Target, the sporulation inhibitor of replication protein SirA from Bacillaceae: MRRYQVYWIAEEFAQHFYGRERMFHQLFNEMESSTGELHTIISKQVEYITRPIPYLPTRRFIQNELLSVQGSGWDDDRAMIQQESSGVSLELKERALTIHAWGLDESEYIFFEILRRHMGYLLAVDIQNERFGWLKPIKQRKFIY

Starting design, a 65-residue minibinder: MSKKEKIKKLYEELIKKQEKFDEMYKELEEKANSPDDKKKYKKKIAKYFEKILLAREELISALKQ

Predicted structure:
Amino acid sequence: MRRYQVYWIAEEFAQHFYGRERMFHQLFNEMESSTGELHTIISKQVEYITRPIPYLPTRRFIQNELLSVQGSGWDDDRAMIQQESSGVSLELKERALTIHAWGLDESEYIFFEILRRHMGYLLAVDIQNERFGWLKPIKQRKFIY
Amino acid sequence: MSKKEKIKKLYEELIKKQEKFDEMYKELEEKANSPDDKKKYKKKIAKYFEKILLAREELISALKQ
Repeated sequence: MRRYQVYWIAEEFAQHFYGRERMFHQLFNEMESSTGELHTIISKQVEYITRPIPYLPTRRFIQNELLSVQGSGWDDDRAMIQQESSGVSLELKERALTIHAWGLDESEYIFFEILRRHMGYLLAVDIQNERFGWLKPIKQRKFIY
Repeated sequence: MSKKEKIKKLYEELIKKQEKFDEMYKELEEKANSPDDKKKYKKKIAKYFEKILLAREELISALKQ
């Protein structure tokens, strides 16, 4: 079972920390593993650097993209795609999208492709395997002389 | 300084920095009246967040000793 959290990073932090995304992974890992007052402090830091996922526009976009996907369905806040020996689910939460994937095929890329067409500054993190990446390349501004 | 006293001090420093960060966000909401002002405040906030990262790393490192 593969698990990903997708966060919408506020633009100023995405731009400032570009190339240093490991710090985002560390922060989200600490939020999951911390307790008590430390967890409260870290959770507030996460709230400052992320934006709430816009629930209705995001749900609507995913629903439209899945109309042409066999084996797809919804249950409450969770979308699921079941393939022959693999599958993936996505759950919409306030500040994150949780993706679970299983089987031999990398079915999570179905949602990664959908999400990158929907909005930028989405960072996918795999806490358990220390992997992370932007679903869409961050636009770097360059001065033209 | 004992390990317990070091951890307490590191917690206090992290909390102080978090409180400063909260104040900076409050200033953004109250005083930034244009897109340019908001962008400048947001850059300051992101830069200050580096201090919070360092303080948090020190605390976590001390907790693991």

The site on SirA is mostly helical. Its aromatic and nonpolar residues include Phe13, Phe17, Met23, Leu27, Leu38, Ile41 and Tyr48, and its polar ones include Glu12, His16, Glu30, Glu37, Lys44, Gln45 and the loop residue Arg20. The binder meets it with two helices.

All structures here are computed, as is every verdict on whether a mutation strengthens, weakens or maintains binding, and nothing is measured. Each candidate is compared with the baseline, the best design up to that point.

## Ile60→Asn

The binder's Ile60, in helix 2, rests against SirA's Glu30. What does Ile60→Asn do?

The candidate comes out behind in the prediction. Asn60 hydrogen-bonds to that glutamate, but an exposed hydrogen bond competes with water and may be worth less than isoleucine's nonpolar packing.

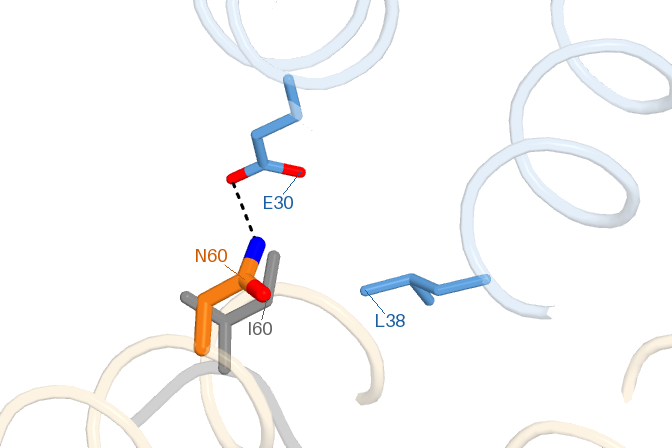
Ile60→Asn near SirA's Glu30 and Leu38, with the old side chain gray, the new one orange and target residues blue. Only one of the repeated predictions is pictured each time, with dashes for its possible hydrogen bonds; only those that persist from model to model count as bonds in the text.

## Asp22→Ala

In binder helix 1, Asp22 forms a salt bridge with SirA's Lys44 and both hydrogen-bonds to and packs against its Tyr48. How does Asp22→Ala fare?

It comes out far behind in the prediction, and the binder cannot be placed reliably. Alanine can make neither polar interaction, so an anchor has probably been lost.

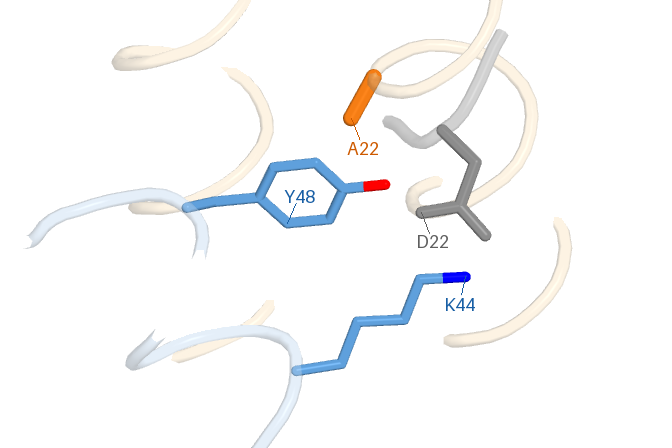
Asp22→Ala overlaid on the baseline pose, with SirA's Lys44 and Tyr48.

## Ile60→Lys

What if Ile60→Lys puts a positive charge where the binder's isoleucine touches SirA's Glu30?

In the prediction, this candidate comes out behind. Lys60 keeps the contact and adds a salt bridge, yet a compact, branched hydrocarbon seems to suit the spot better than a flexible, charged chain.

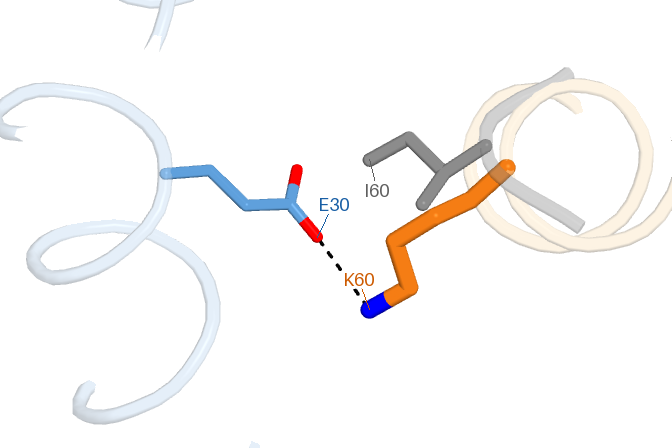
Ile60→Lys beside SirA's Glu30.

## Ala46→Gln

Ala46 in binder helix 2 lies against SirA's Phe13 and His16. What follows from Ala46→Gln?

The prediction has it coming out behind. Gln46 still touches His16 and hydrogen-bonds to the backbone of SirA's Glu12, but leaves Phe13. The binder's Tyr11 and Phe21 also lose contacts, suggesting that the longer side chain disturbs a close fit.

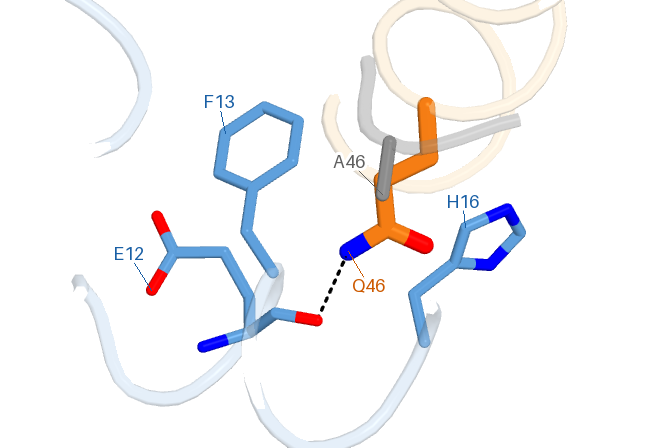
Ala46→Gln with SirA's Glu12, Phe13 and His16.

## Glu50→Tyr

Glu50 in binder helix 2 hydrogen-bonds to SirA's His16, packs against His16 and Phe17, and pairs with the charge of Arg20. How does Glu50→Tyr compare?

It comes out behind in the prediction. The ring lies against SirA's Phe17, Arg20 and Met23 but makes neither polar link, which is the likely cost. The binder's Tyr25 and Arg56 each lose a hydrogen bond too.

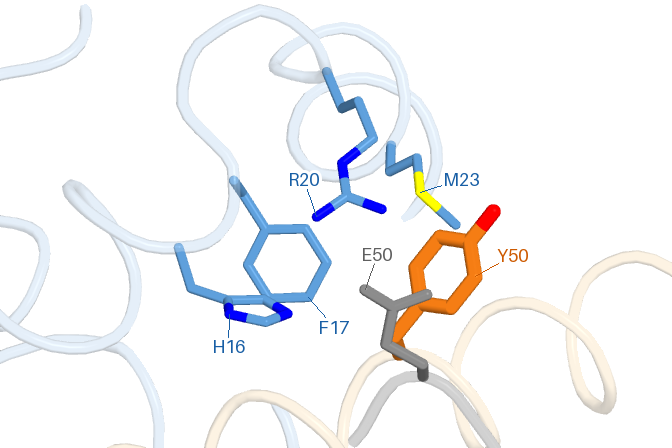
Glu50→Tyr among SirA's His16, Phe17, Arg20 and Met23.

## Asp22→Tyr

What happens when Asp22→Tyr replaces the binder's partner for SirA's Lys44 and Tyr48 with an aromatic ring?

The candidate comes out far behind in the prediction, with no dependable bound arrangement. A large ring apparently cannot stand in for aspartate's short hydrogen-bond acceptor.

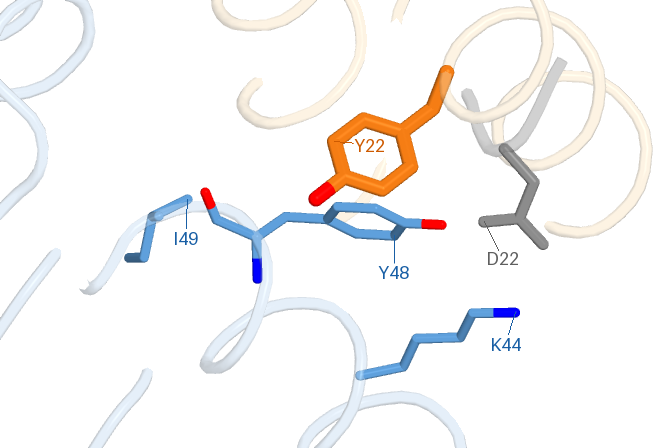
Asp22→Tyr overlaid on the baseline pose, with SirA's Lys44, Tyr48 and Ile49.

## Leu53→Ser

Leu53 in binder helix 2 presses against SirA's Phe17 and Met23. What is the effect of Leu53→Ser?

This candidate comes out ahead in the prediction and becomes the baseline. Ser53 only grazes Met23, and the salt bridge to SirA's Glu30 passes from the binder's Arg56 to its Lys64. A smaller side chain may let the helix settle more comfortably, though the contacts do not establish why.

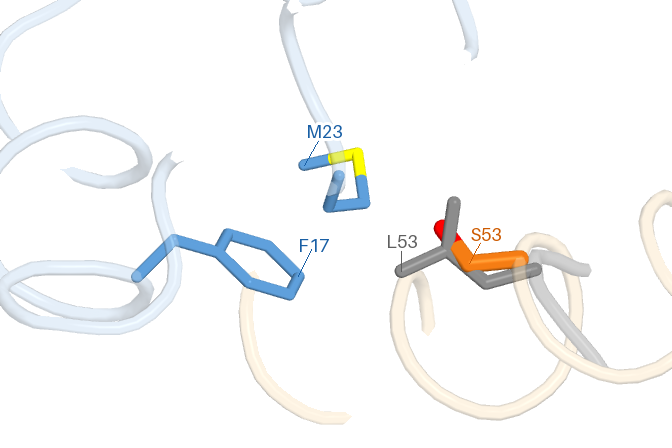
Leu53→Ser beside SirA's Phe17 and Met23.

## Glu50→Gln

With Ser53 in place, the binder's Glu50 still engages SirA's His16, Phe17 and Arg20. What does removing its charge with Glu50→Gln do?

The two come out about level in the prediction, so Glu50 stays. Gln50 hydrogen-bonds to both His16 and Arg20 and still touches Phe17. Taken with the tyrosine result, this suggests that hydrogen bonding matters more here than charge.

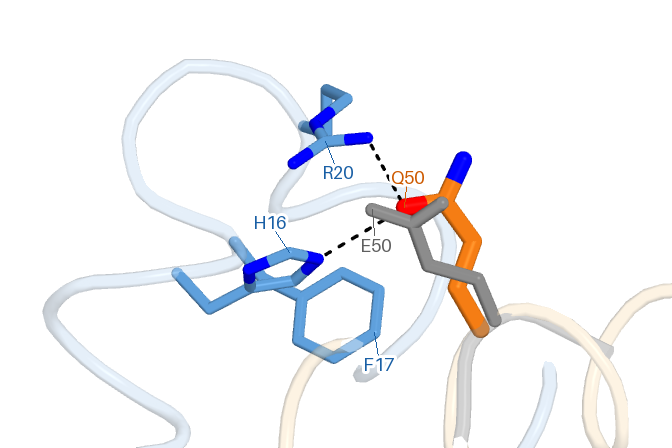
Glu50→Gln with SirA's His16, Phe17 and Arg20.

## Ile15→Val

In the baseline, Ile15 of binder helix 1 just brushes SirA's Glu37 and Ile41. How does Ile15→Val fare?

It comes out roughly even in the prediction and is not kept. Val15 still skims Ile41, so the missing carbon probably contributed little.

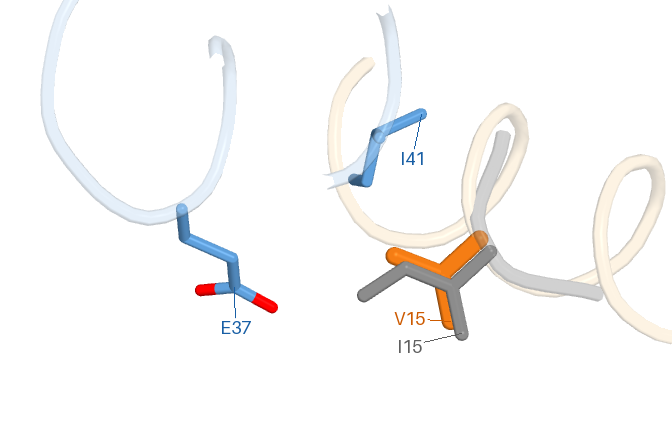
Ile15→Val near SirA's Glu37 and Ile41.

## Glu57→Tyr

Glu57 in binder helix 2 makes only glancing contact with SirA's Gln26. What comes of Glu57→Tyr?

The prediction shows little change, and the baseline stands. Tyr57 finds no lasting partner on the target, as fits a position at the rim of the interface.

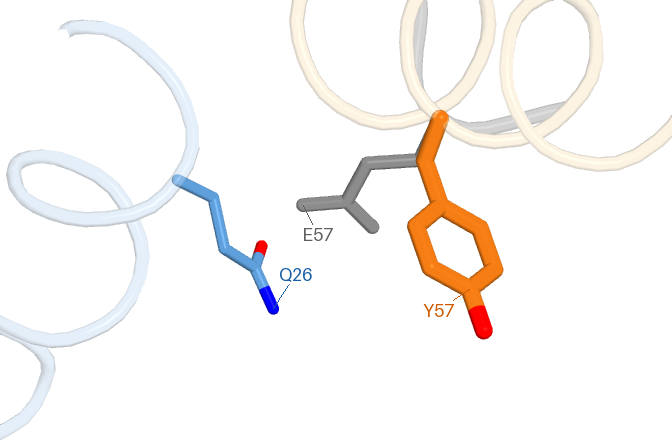
Glu57→Tyr near SirA's Gln26.

## Ile60→Asn with Ser53

The binder's Ile60 still rests on SirA's Glu30. How does Ile60→Asn behave alongside Ser53?

Again it comes out behind in the prediction. Asn60 both touches and hydrogen-bonds to Glu30, while the binder's Lys64 loses its salt bridge to that residue. Despite added contacts elsewhere, a nonpolar side chain still appears preferable.

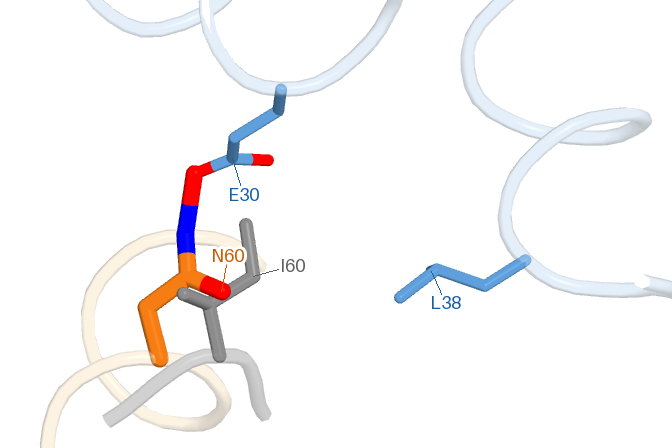
Ile60→Asn with SirA's Glu30 and Leu38.

## Asp22→Tyr with Ser53

The binder's Asp22 retains its links to SirA's Lys44 and Tyr48. What does Asp22→Tyr do on this baseline?

The prediction has it coming out far behind. The binder shifts, and Tyr22 lies against SirA's Phe13 and Tyr48 without the hydrogen bond. The binder's Glu19 and Glu23 take over the polar links, but its Tyr11 and Leu14 leave SirA's Ile41. Aspartate thus seems to help hold helix 1 in register.

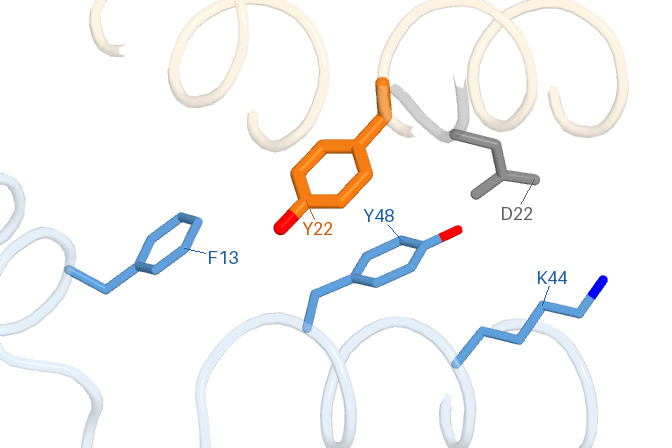
Asp22→Tyr with SirA's Phe13, Lys44 and Tyr48.

## Glu57→Asp

What if Glu57→Asp shortens the binder side chain that grazes SirA's Gln26?

The candidate comes out about level in the prediction and is set aside. Asp57 touches Gln26 just as lightly, another sign that little depends on this position.

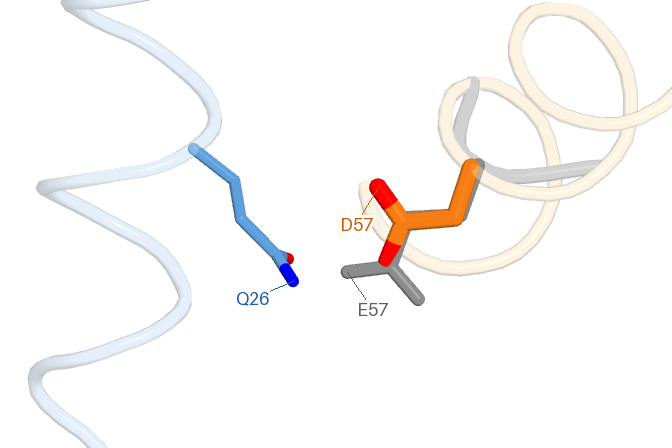
Glu57→Asp near SirA's Gln26.

## Phe49→Leu

Phe49 in binder helix 2 sits among SirA's Phe13, Phe17, Met23, Gln45 and Ile49. How does Phe49→Leu compare?

It comes out far behind in the prediction. Of those partners, Leu49 keeps only Phe17, and the binder's Phe21 loses touch with SirA's Phe13. Leucine is nonpolar too, but probably lacks the reach and flat face to fill this pocket.

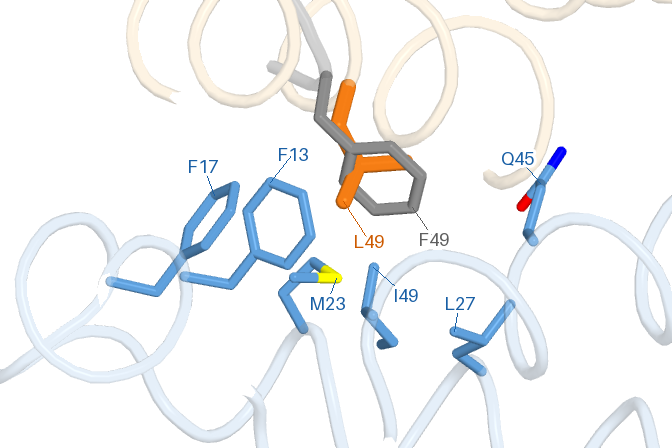
Phe49→Leu among SirA's Phe13, Phe17, Met23, Leu27, Gln45 and Ile49.

## Ile45→Arg

Ile45 in binder helix 2 only skims SirA's Phe13. What does Ile45→Arg bring?

In the prediction it comes out ahead, making it the new baseline. Arg45 itself hardly touches Phe13, so the benefit may be indirect. The binder's Gln18 gains packing and a backbone hydrogen bond with SirA's Tyr48, and its Ala46 reaches SirA's Glu12. Meanwhile the binder's Tyr25 leaves Tyr48, and its Asp22 and Lys64 lose their salt bridges, which therefore look dispensable.

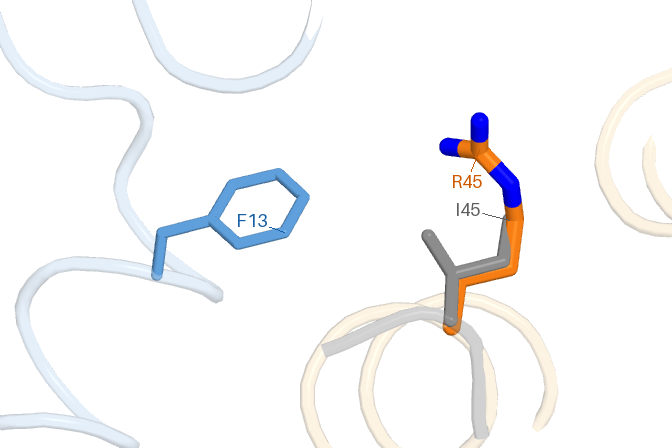
Ile45→Arg near SirA's Phe13.

## Gln18→Phe

Gln18 in binder helix 1 now packs against SirA's Gln45 and Tyr48, with hydrogen bonds to both. What is the result of Gln18→Phe?

This candidate comes out far behind in the prediction. Phe18 touches SirA's Lys44, Gln45 and Tyr48 but makes neither hydrogen bond, and the binder's Asp22 stops packing against Tyr48. The ring likely leaves polar groups unpaired and crowds its neighbor.

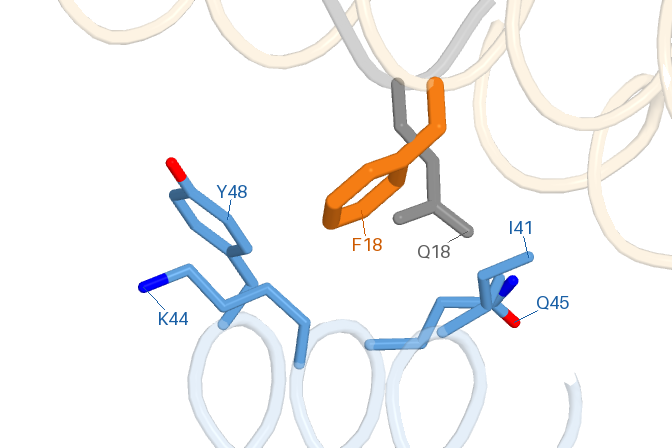
Gln18→Phe with SirA's Ile41, Lys44, Gln45 and Tyr48.

## Tyr11→Gln

Tyr11 in binder helix 1 covers SirA's Glu37, Leu38 and Ile41. How does Tyr11→Gln fare?

It comes out about even in the prediction, so Tyr11 remains. Gln11 hydrogen-bonds to Glu37 and still touches Ile41, while the binder's Asp22 regains its salt bridge to SirA's Lys44. These polar gains may offset the lost packing.

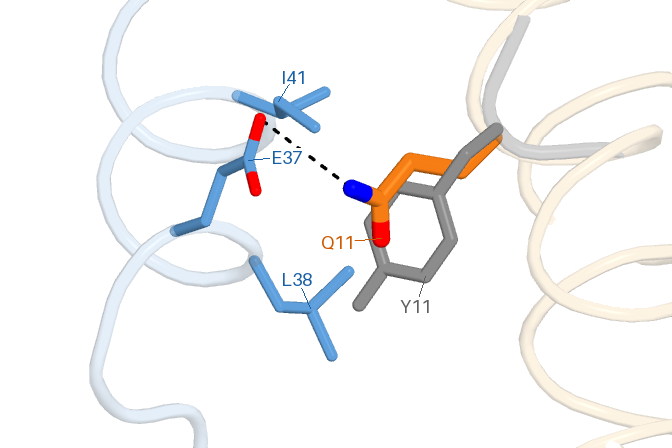
Tyr11→Gln beside SirA's Glu37, Leu38 and Ile41.

## What SirA wants from a binder

The best design carries Leu53→Ser and Ile45→Arg. It comes out far ahead of the start in the prediction, with a confidently modelled interface.

Its sequence: MSKKEKIKKLYEELIKKQEKFDEMYKELEEKANSPDDKKKYKKKRAKYFEKISLAREELISALKQ

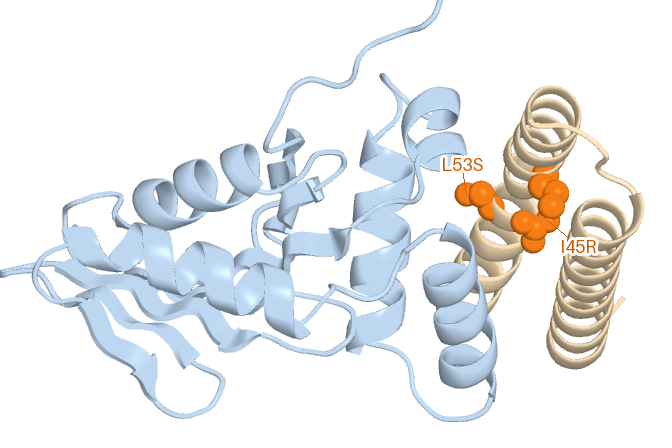
The whole final complex, with SirA pale blue, the binder pale orange and the side chains that differ from the start as orange spheres.

The predictions favor an aromatic core flanked by well-placed hydrogen bonds. The binder's Phe49 fills the pocket around SirA's Phe13, Phe17 and Met23. Its Gln18 and Asp22 supply polar partners for SirA's Gln45 and Tyr48, and either glutamate or glutamine at binder position 50 serves SirA's His16 and Arg20.

Around these, the predictions favor small side chains at binder positions 46 and 53, arginine over isoleucine at 45, and nonpolar isoleucine at 60. Binder positions 11, 15 and 57 tolerate the substitutions tried.

They count against shrinking the binder's Phe49, stripping its Asp22 to alanine, putting rings at positions 18, 22 or 50, and trading a close fit at 46 or 60 for a new polar contact.